# Mutating an antibody against a Nocardiaceae SPOR domain-containing protein

The target is a SPOR domain-containing protein from Nocardiaceae, and the sequence here may be just one domain of it.

Target sequence: MTAPTRYQFLIDGEVSDRVKAAFPELSVAPTAGGYTSLYGPVADHSAMRSIMARLDSLGLTVAELRRLPD

The site spans several strands and their adjoining loops. The binder is an antibody Fv, numbered sequentially along each chain.

Starting design: VH: QITLKESGPTLVKPTQTLTLTCTVSGFSLTGPRDHWIRQPPGKALEWLGVIGDSGSTSYNAAFMSRLTITKDNSKNQVVLTMNNMDPVDTATYYCARPGGRTLYLVYWGQGTLVTVSS VL: DIQMTQSPSSLSASVGDRVTITCKASQDVLIDLAWYQQKPGKAPKLLIYDASNRATGVPDRFSGSGYGTDFTFTISSLQPEDIATYFCQQEHGTSWTFGQGTKLEIK

The two are predicted to dock like this:
Amino acid sequence: MTAPTRYQFLIDGEVSDRVKAAFPELSVAPTAGGYTSLYGPVADHSAMRSIMARLDSLGLTVAELRRLPD
Amino acid sequence: QITLKESGPTLVKPTQTLTLTCTVSGFSLTGPRDHWIRQPPGKALEWLGVIGDSGSTSYNAAFMSRLTITKDNSKNQVVLTMNNMDPVDTATYYCARPGGRTLYLVYWGQGTLVTVSS
Amino acid sequence: DIQMTQSPSSLSASVGDRVTITCKASQDVLIDLAWYQQKPGKAPKLLIYDASNRATGVPDRFSGSGYGTDFTFTISSLQPEDIATYFCQQEHGTSWTFGQGTKLEIK
């Protein structure tokens, strides 16, 4: 199995449309409880570092990072 | 270890406003989110809403017109206010909080039964 | 709103039996699903989070699986103290919703 691992990033709070646009490789889902879910395939370690760096640069707090089943 | 306890009136009349207080005590990490959930007798749980650390709120759409959640950090209290109570609002009301990094409700108060009747 | 439908609504089983409860979401909830146990007169207790992870202190006879819309909760060997109502809950949508519950009785 070589399909990319899928991850879910739970962001504390609501995110603007400009923030959503910073992650074109991820889907966005509204989440109750004051979180925003960003999820999708993350191809490799470099892609994960890129996503985390963008989150940090935008000042977003990641409440949870979850690996999704294949 | 965190303890939550609901307090407030156990009997209200129709049309009155219900105010319940959740007092949070014990060891707590930063960034708490406090929820209110209710359960009518013999029925499913209903999520009412949540207030985050910054004071931002999110409410169940079915209740948002008459529901307000606020907090008083100096007293470690979270307050539910629900206007225009009706007998169908008779339920046990719980406050609850996630555990650490999980969204899921780990800590629950014991609940308080609120009866709405003439 | 995402509706959660549990099956069955009630169930009787013997000590030692394997018990299975299912929960179906009206929309894809990924793994944003929890299972709670509620005994009469008590607050719910979290058993399973993220669809398959046991909460702290939960015996390994309790397990969960699934993703998307179809979820399963299993008690591998029913014990007398497991008499309770069990609920699933989705935490994916804009309003958290609970299943209607499954009342478990022991013969």

Nothing here is measured: all structures and binding outcomes are computational predictions.

At the start, the antibody surrounds target P30 through G33, a stretch whose small side chains leave the backbone accessible. Heavy-chain R33 forms a salt bridge with target D12, while light-chain D32 and D50 pair with target R66. Each mutant is built on the best design so far, called the template, and compared with it.

1. If the binder takes on light-chain D32→N, its engagement with the target is predicted to be preserved. The aspartate has a hydrogen bond to target Q8 and a salt bridge with target R66; the neutral asparagine just hydrogen-bonds to that arginine. The charge seems dispensable, perhaps because light-chain D50 also supplies one. The template stays unchanged.

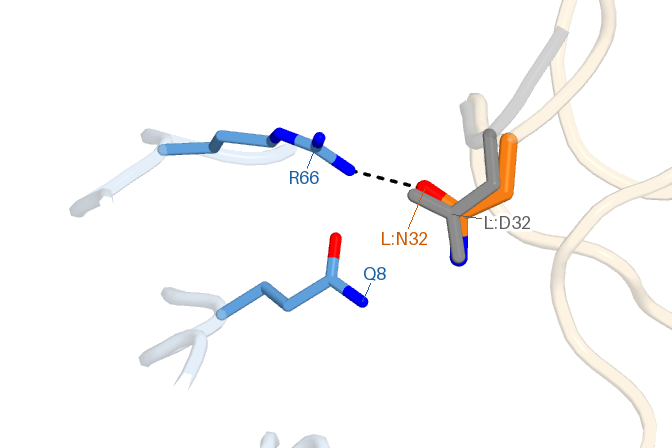
Light-chain D32→N beside target Q8 and R66, with the old side chain gray, the new one orange and target residues blue. Each close-up shows one of several predicted models, with close polar atoms joined by dashes; the text goes by what most predictions agree on, which may be fewer bonds.

2. Heavy-chain L103→I with light-chain H92→F/G93→Y: predicted binding is about level with the template, and the mutations are dropped. Light-chain F92 rests against target A29, S37 and Y39, and light-chain Y93 against target P30, but the old backbone hydrogen bonds to target T31 and A32 disappear. Heavy-chain 103 trades target L10 and R66 for Y35. Gains and losses may cancel.

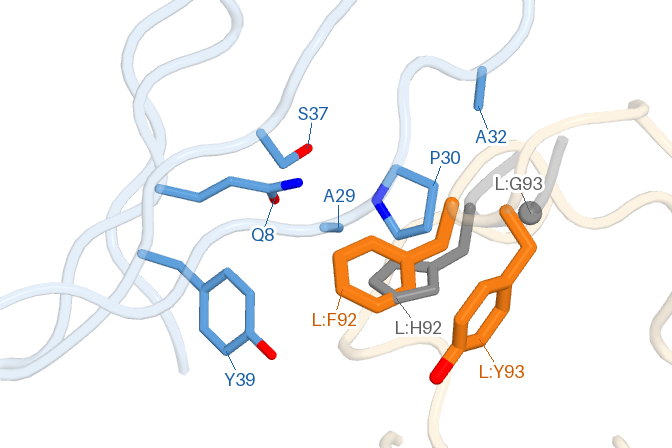
Light-chain H92→F/G93→Y with target Q8, A29, P30, A32, S37 and Y39.

3. The mutant combining heavy-chain R101→Y with light-chain G93→L/T94→F is set against the template, and its predicted binding is inferior. In the template, heavy-chain R101 grazes target E64, light-chain G93 bonds backbone to backbone with target A32, and light-chain T94 touches target P30. The mutant cannot be placed reliably, so crowding by the larger side chains is only a guess. It is discarded.

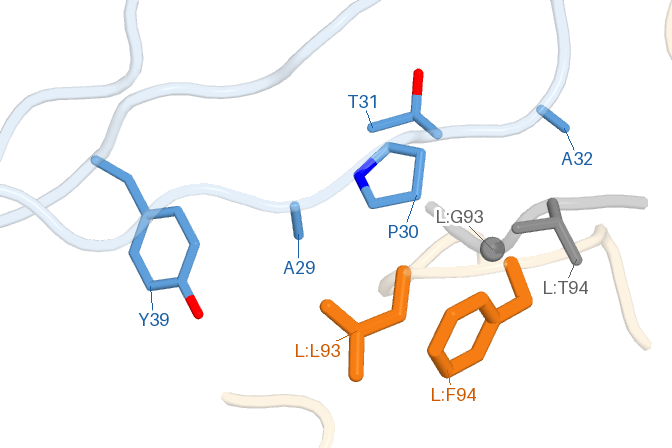
Light-chain G93→L/T94→F with target A29, P30, T31, A32 and Y39.

4. Due to light-chain D32→V/G93→N/W96→Y, the modelled interaction is undermined, and the template stands. Valine cannot reproduce the aspartate's polar bonds to target Q8 and R66, and the other two mutations alter residues that meet target A32. With no trustworthy structure for the mutant, the cause remains open.

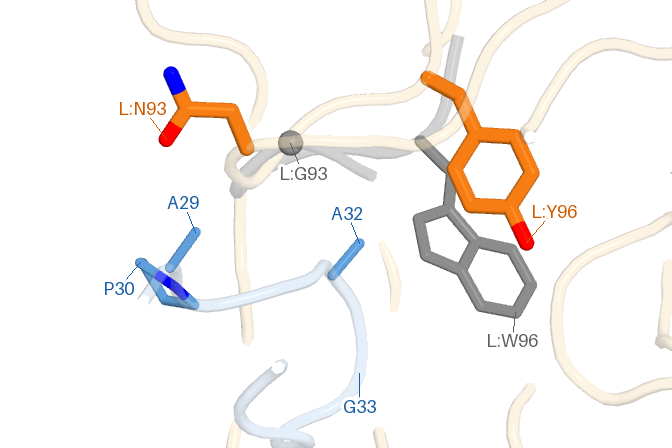
Light-chain G93→N/W96→Y with target A29, P30, A32 and G33.

5. Under light-chain E91→Q/G93→D, the interface is predicted to become stronger. Light-chain E91 only brushes target T31, whereas both new residues make backbone hydrogen bonds to it, replacing the one from light-chain H92. Light-chain D93 also keeps the bond to target A32. Since these bonds use the binder's backbone, the side chains may help by settling the CDR-L3 loop. The pair enters the template.

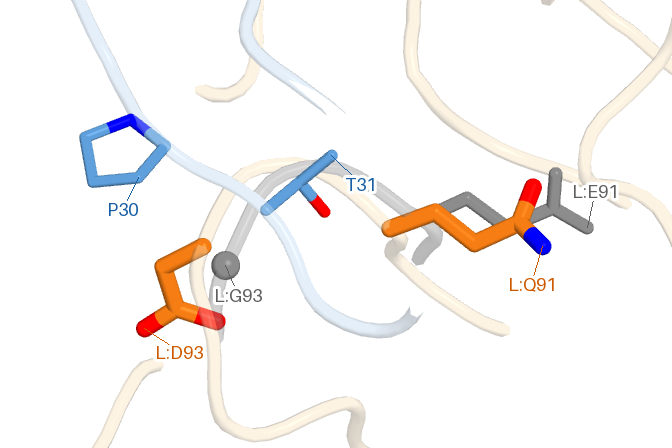
Light-chain E91→Q/G93→D with target P30 and T31.

6. If the binder takes on heavy-chain R33→N/T102→Y and light-chain I31→W, its engagement is expected to be severely impaired. Asparagine is uncharged and cannot replace the salt bridge from heavy-chain R33 to target D12. Bulky rings also replace heavy-chain T102, which skims target Y35, and light-chain I31, which lies against target L68 and P69. No dependable pose emerges to distinguish these effects, and nothing is kept.

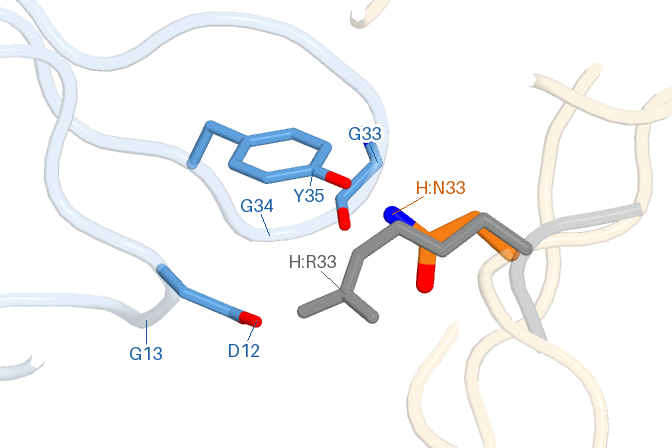
Heavy-chain R33→N, laid onto the earlier design's pose, with target D12, G13, G33, G34 and Y35.

7. Light-chain H92→F on its own: predicted binding is up against the template. Histidine makes only glancing contact, while phenylalanine nestles against target A29 and Y39, whose methyl group and aromatic ring plausibly suit a nonpolar partner. Heavy-chain S58 also gains a hydrogen bond to the target G33 backbone. The mutation is kept. In mutant 2, the accompanying mutations or the different template may have masked its benefit.

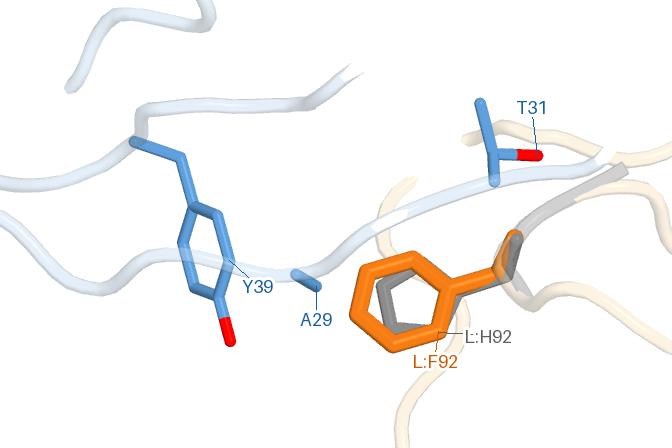
Light-chain H92→F with target A29, T31 and Y39.

8. The mutant with heavy-chain L103→M and light-chain W96→H is set against the template, and its computed binding is far inferior. Methionine retains target Y35 but loses target L10. Histidine still touches target A32, exchanging a hydrogen bond to target T31 for one to the target G33 backbone. Heavy-chain W47, V50 and S58 all lose their packing against target A32, suggesting that the enclosure around it loosens. Both mutations are dropped.

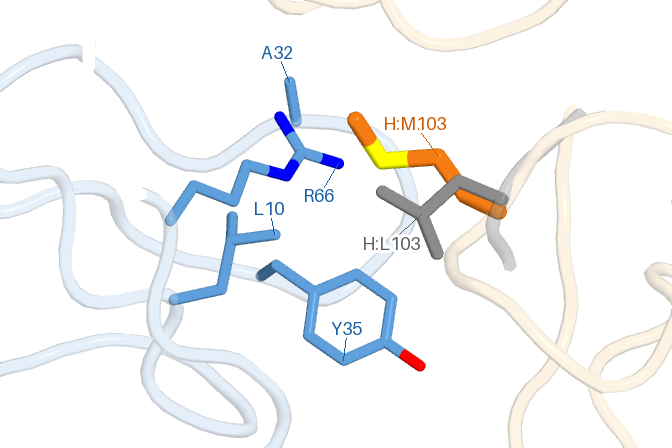
Heavy-chain L103→M with target L10, A32, Y35 and R66.

9. Due to heavy-chain S56→K and light-chain D32→N/T94→V, the predicted interaction is reinforced. Where serine hardly reaches the target, the long, positive lysine forms a salt bridge with target E14. Light-chain N32 gives up the salt bridge to target R66 but retains the hydrogen bond to target Q8. Valine covers target P30 and T31 as threonine does. The new charge pair is a plausible cause, though it is not tested alone, and all three mutations carry forward.

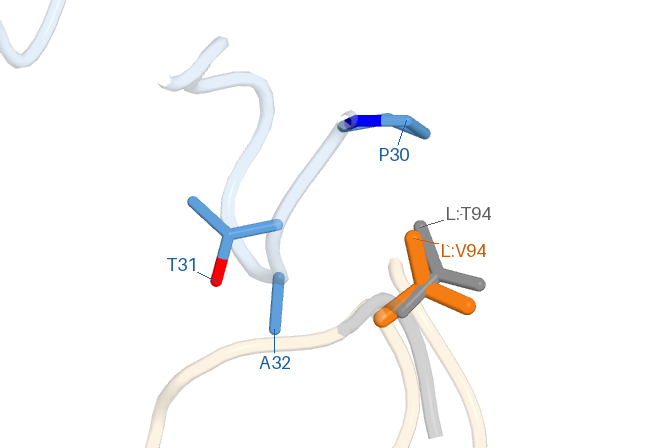
Light-chain T94→V with target P30, T31 and A32.

10. Under heavy-chain G31→H/G52→Q/S58→D, the interface is expected to become stronger. Glutamine reaches target G33 from a position that had no stable contact. Aspartate repeats serine's contacts with target A32 and the G33 backbone, while heavy-chain 31 has no lasting partner before or after. Filling space beside target G33 may outweigh the lost hydrogen bond from light-chain Y67 to target R6. All three join the template.

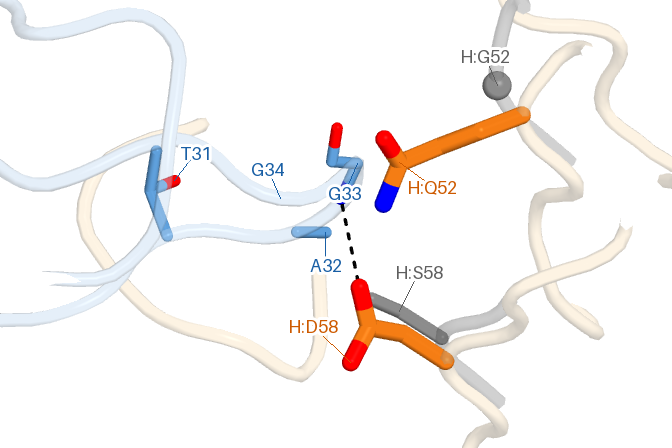
Heavy-chain G52→Q/S58→D with target T31, A32, G33 and G34.

11. If the binder takes on light-chain A55→H, its predicted engagement stays about the same. Neither residue touches the target consistently. A hydrogen bond appears between light-chain W96 and target T31 without evident benefit, and the template is unchanged.

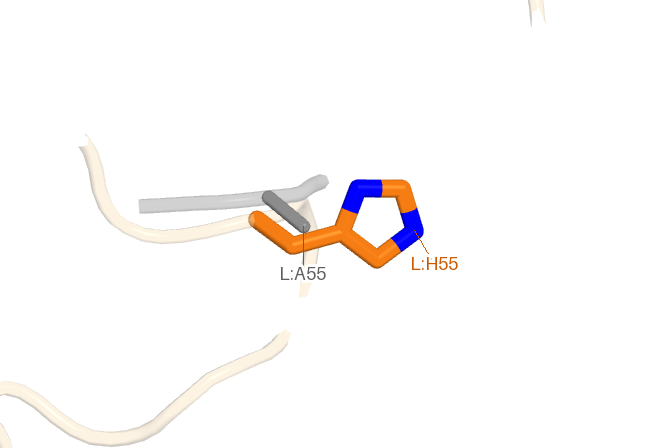
Light-chain A55→H, with no target residue close enough to draw.

12. Light-chain N32→G/F92→E/V94→Y on the binder: predicted binding is sharply down against the template. Glycine loses the hydrogen bond to target Q8. Glutamate bonds to target Q8 and R66 but abandons target A29 and Y39, and tyrosine swaps packing against target P30 and T31 for a backbone bond to target A32. Heavy-chain contacts with target A32 and G33 also fall away. The new polar bonds apparently cannot repay these losses, and the mutant is rejected.

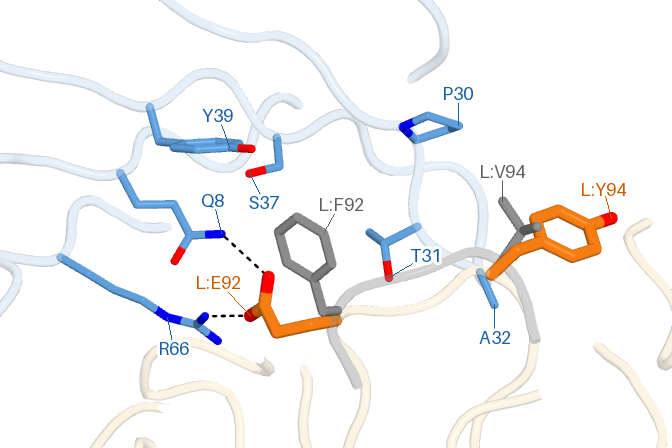
Light-chain F92→E/V94→Y with target Q8, P30, T31, A32, S37, Y39 and R66.

13. The mutant with heavy-chain R33→I/D58→Q and light-chain F92→K is compared with the template, and its modelled binding is much poorer. Isoleucine still touches target G33 but loses the hydrogen bond there, the salt bridge to target D12 and the contact with target Y35. Lysine retains only target Y39. Glutamine adds a bond to the target T31 backbone, seemingly too little to compensate. The template stands.

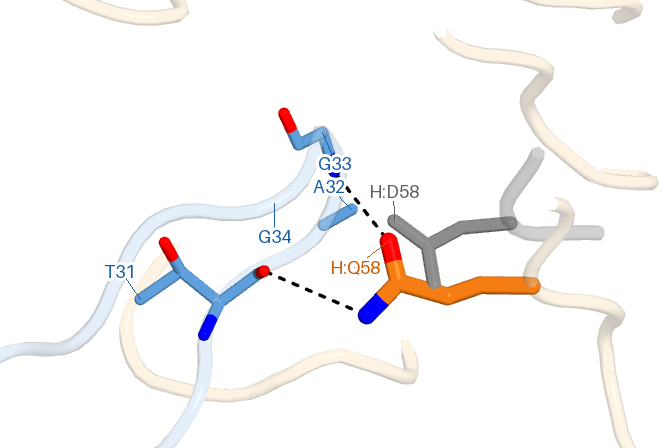
Heavy-chain D58→Q with target T31, A32, G33 and G34.

14. With light-chain N53→K, the predicted interaction is undisturbed. This CDR-L2 position makes no persistent target contact with either side chain, so the added charge probably finds no partner. The mutation is not kept.

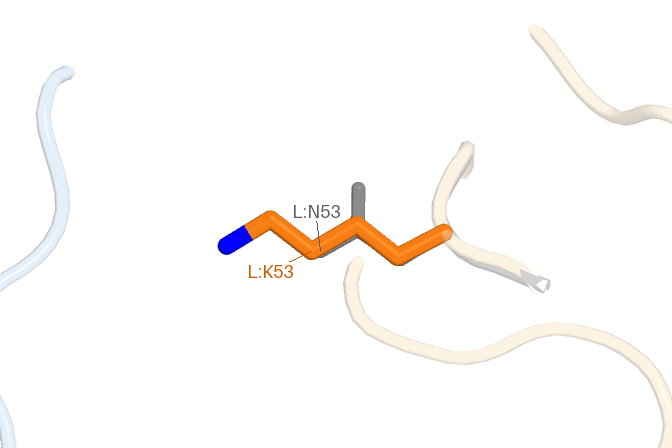
Light-chain N53→K, with no target residue near enough to show.

15. Under heavy-chain Q52→L/T102→Y and light-chain L30→F, the interface is predicted to become far weaker. Heavy-chain 52 shifts from target G33 to G34, and tyrosine forfeits threonine's hydrogen bond to target E64. Phenylalanine keeps target Y39 and L68 but loses target Q8. The rings may fit poorly where smaller residues sat, though no single mutation can be blamed. None carries forward.

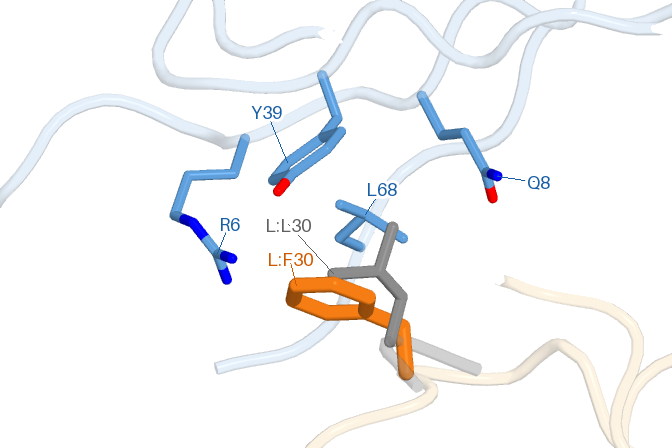
Light-chain L30→F with target R6, Q8, Y39 and L68.

16. If the binder takes on light-chain I31→L/F92→Y/V94→A, its engagement is expected to be greatly impaired. Leucine loses contact with target R66, and the shorter alanine loses target P30. Tyrosine still lies against target A29 and Y39, but hydrogen-bonds to the latter while the backbone bond to target T31 vanishes. Other contacts are gained, so these modest changes do not fully explain so large a drop. The template is retained.

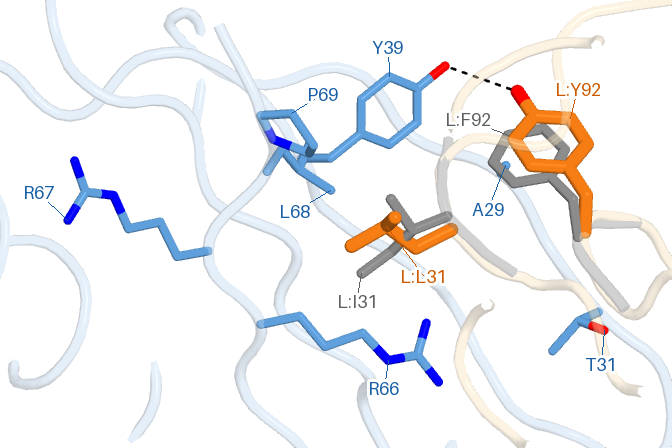
Light-chain I31→L/F92→Y with target A29, T31, Y39, R66, R67, L68 and P69.

The best design is mutant 10, predicted to bind far better than the start, with a confidently modelled interface. It carries heavy-chain G31→H/G52→Q/S56→K/S58→D and light-chain D32→N/E91→Q/H92→F/G93→D/T94→V.

Final design: VH: QITLKESGPTLVKPTQTLTLTCTVSGFSLTHPRDHWIRQPPGKALEWLGVIQDSGKTDYNAAFMSRLTITKDNSKNQVVLTMNNMDPVDTATYYCARPGGRTLYLVYWGQGTLVTVSS VL: DIQMTQSPSSLSASVGDRVTITCKASQDVLINLAWYQQKPGKAPKLLIYDASNRATGVPDRFSGSGYGTDFTFTISSLQPEDIATYFCQQQFDVSWTFGQGTKLEIK

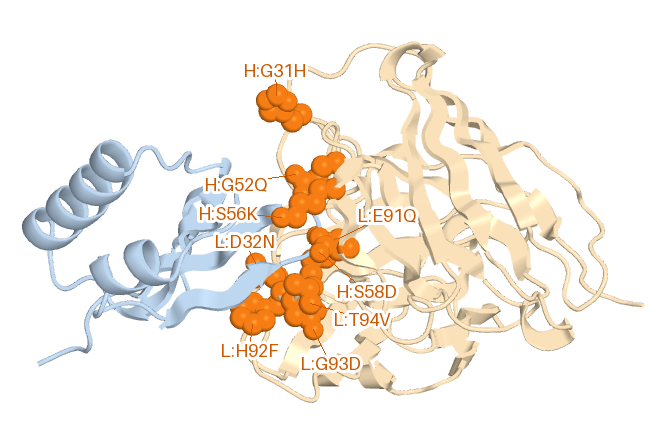
The whole final complex, with the target pale blue, the binder pale orange and side chains that differ from the start as orange spheres.

So what does this target want? The predictions favor a close wrap around target P30 through G33. Heavy-chain W47, V50, Q52 and D58 and light-chain V94 and W96 supply the packing, while the backbone of light-chain 92 and 93 supplies hydrogen bonds. The clearest single preference is phenylalanine at light-chain 92, against target A29 and Y39. The other gains come in groups, so their individual roles are less certain.

Around that core, the predictions favor complementary charges: heavy-chain R33 for target D12, heavy-chain K56 for target E14, and light-chain D50 for target R66. Small polar residues suit light-chain 32 and heavy-chain 102, facing target Q8 and E64. Branched nonpolar residues suit light-chain 30 and 31, near target L68, and heavy-chain 103, against target L10 and Y35.

The predictions disfavor removing heavy-chain R33 or light-chain W96, putting a charge at light-chain 92, and placing aromatic rings at heavy-chain 102 or light-chain 30, 31 or 94, although each warning rests on combined mutations. They also suggest that an extra polar bond is a poor trade when it costs the packing around target A32.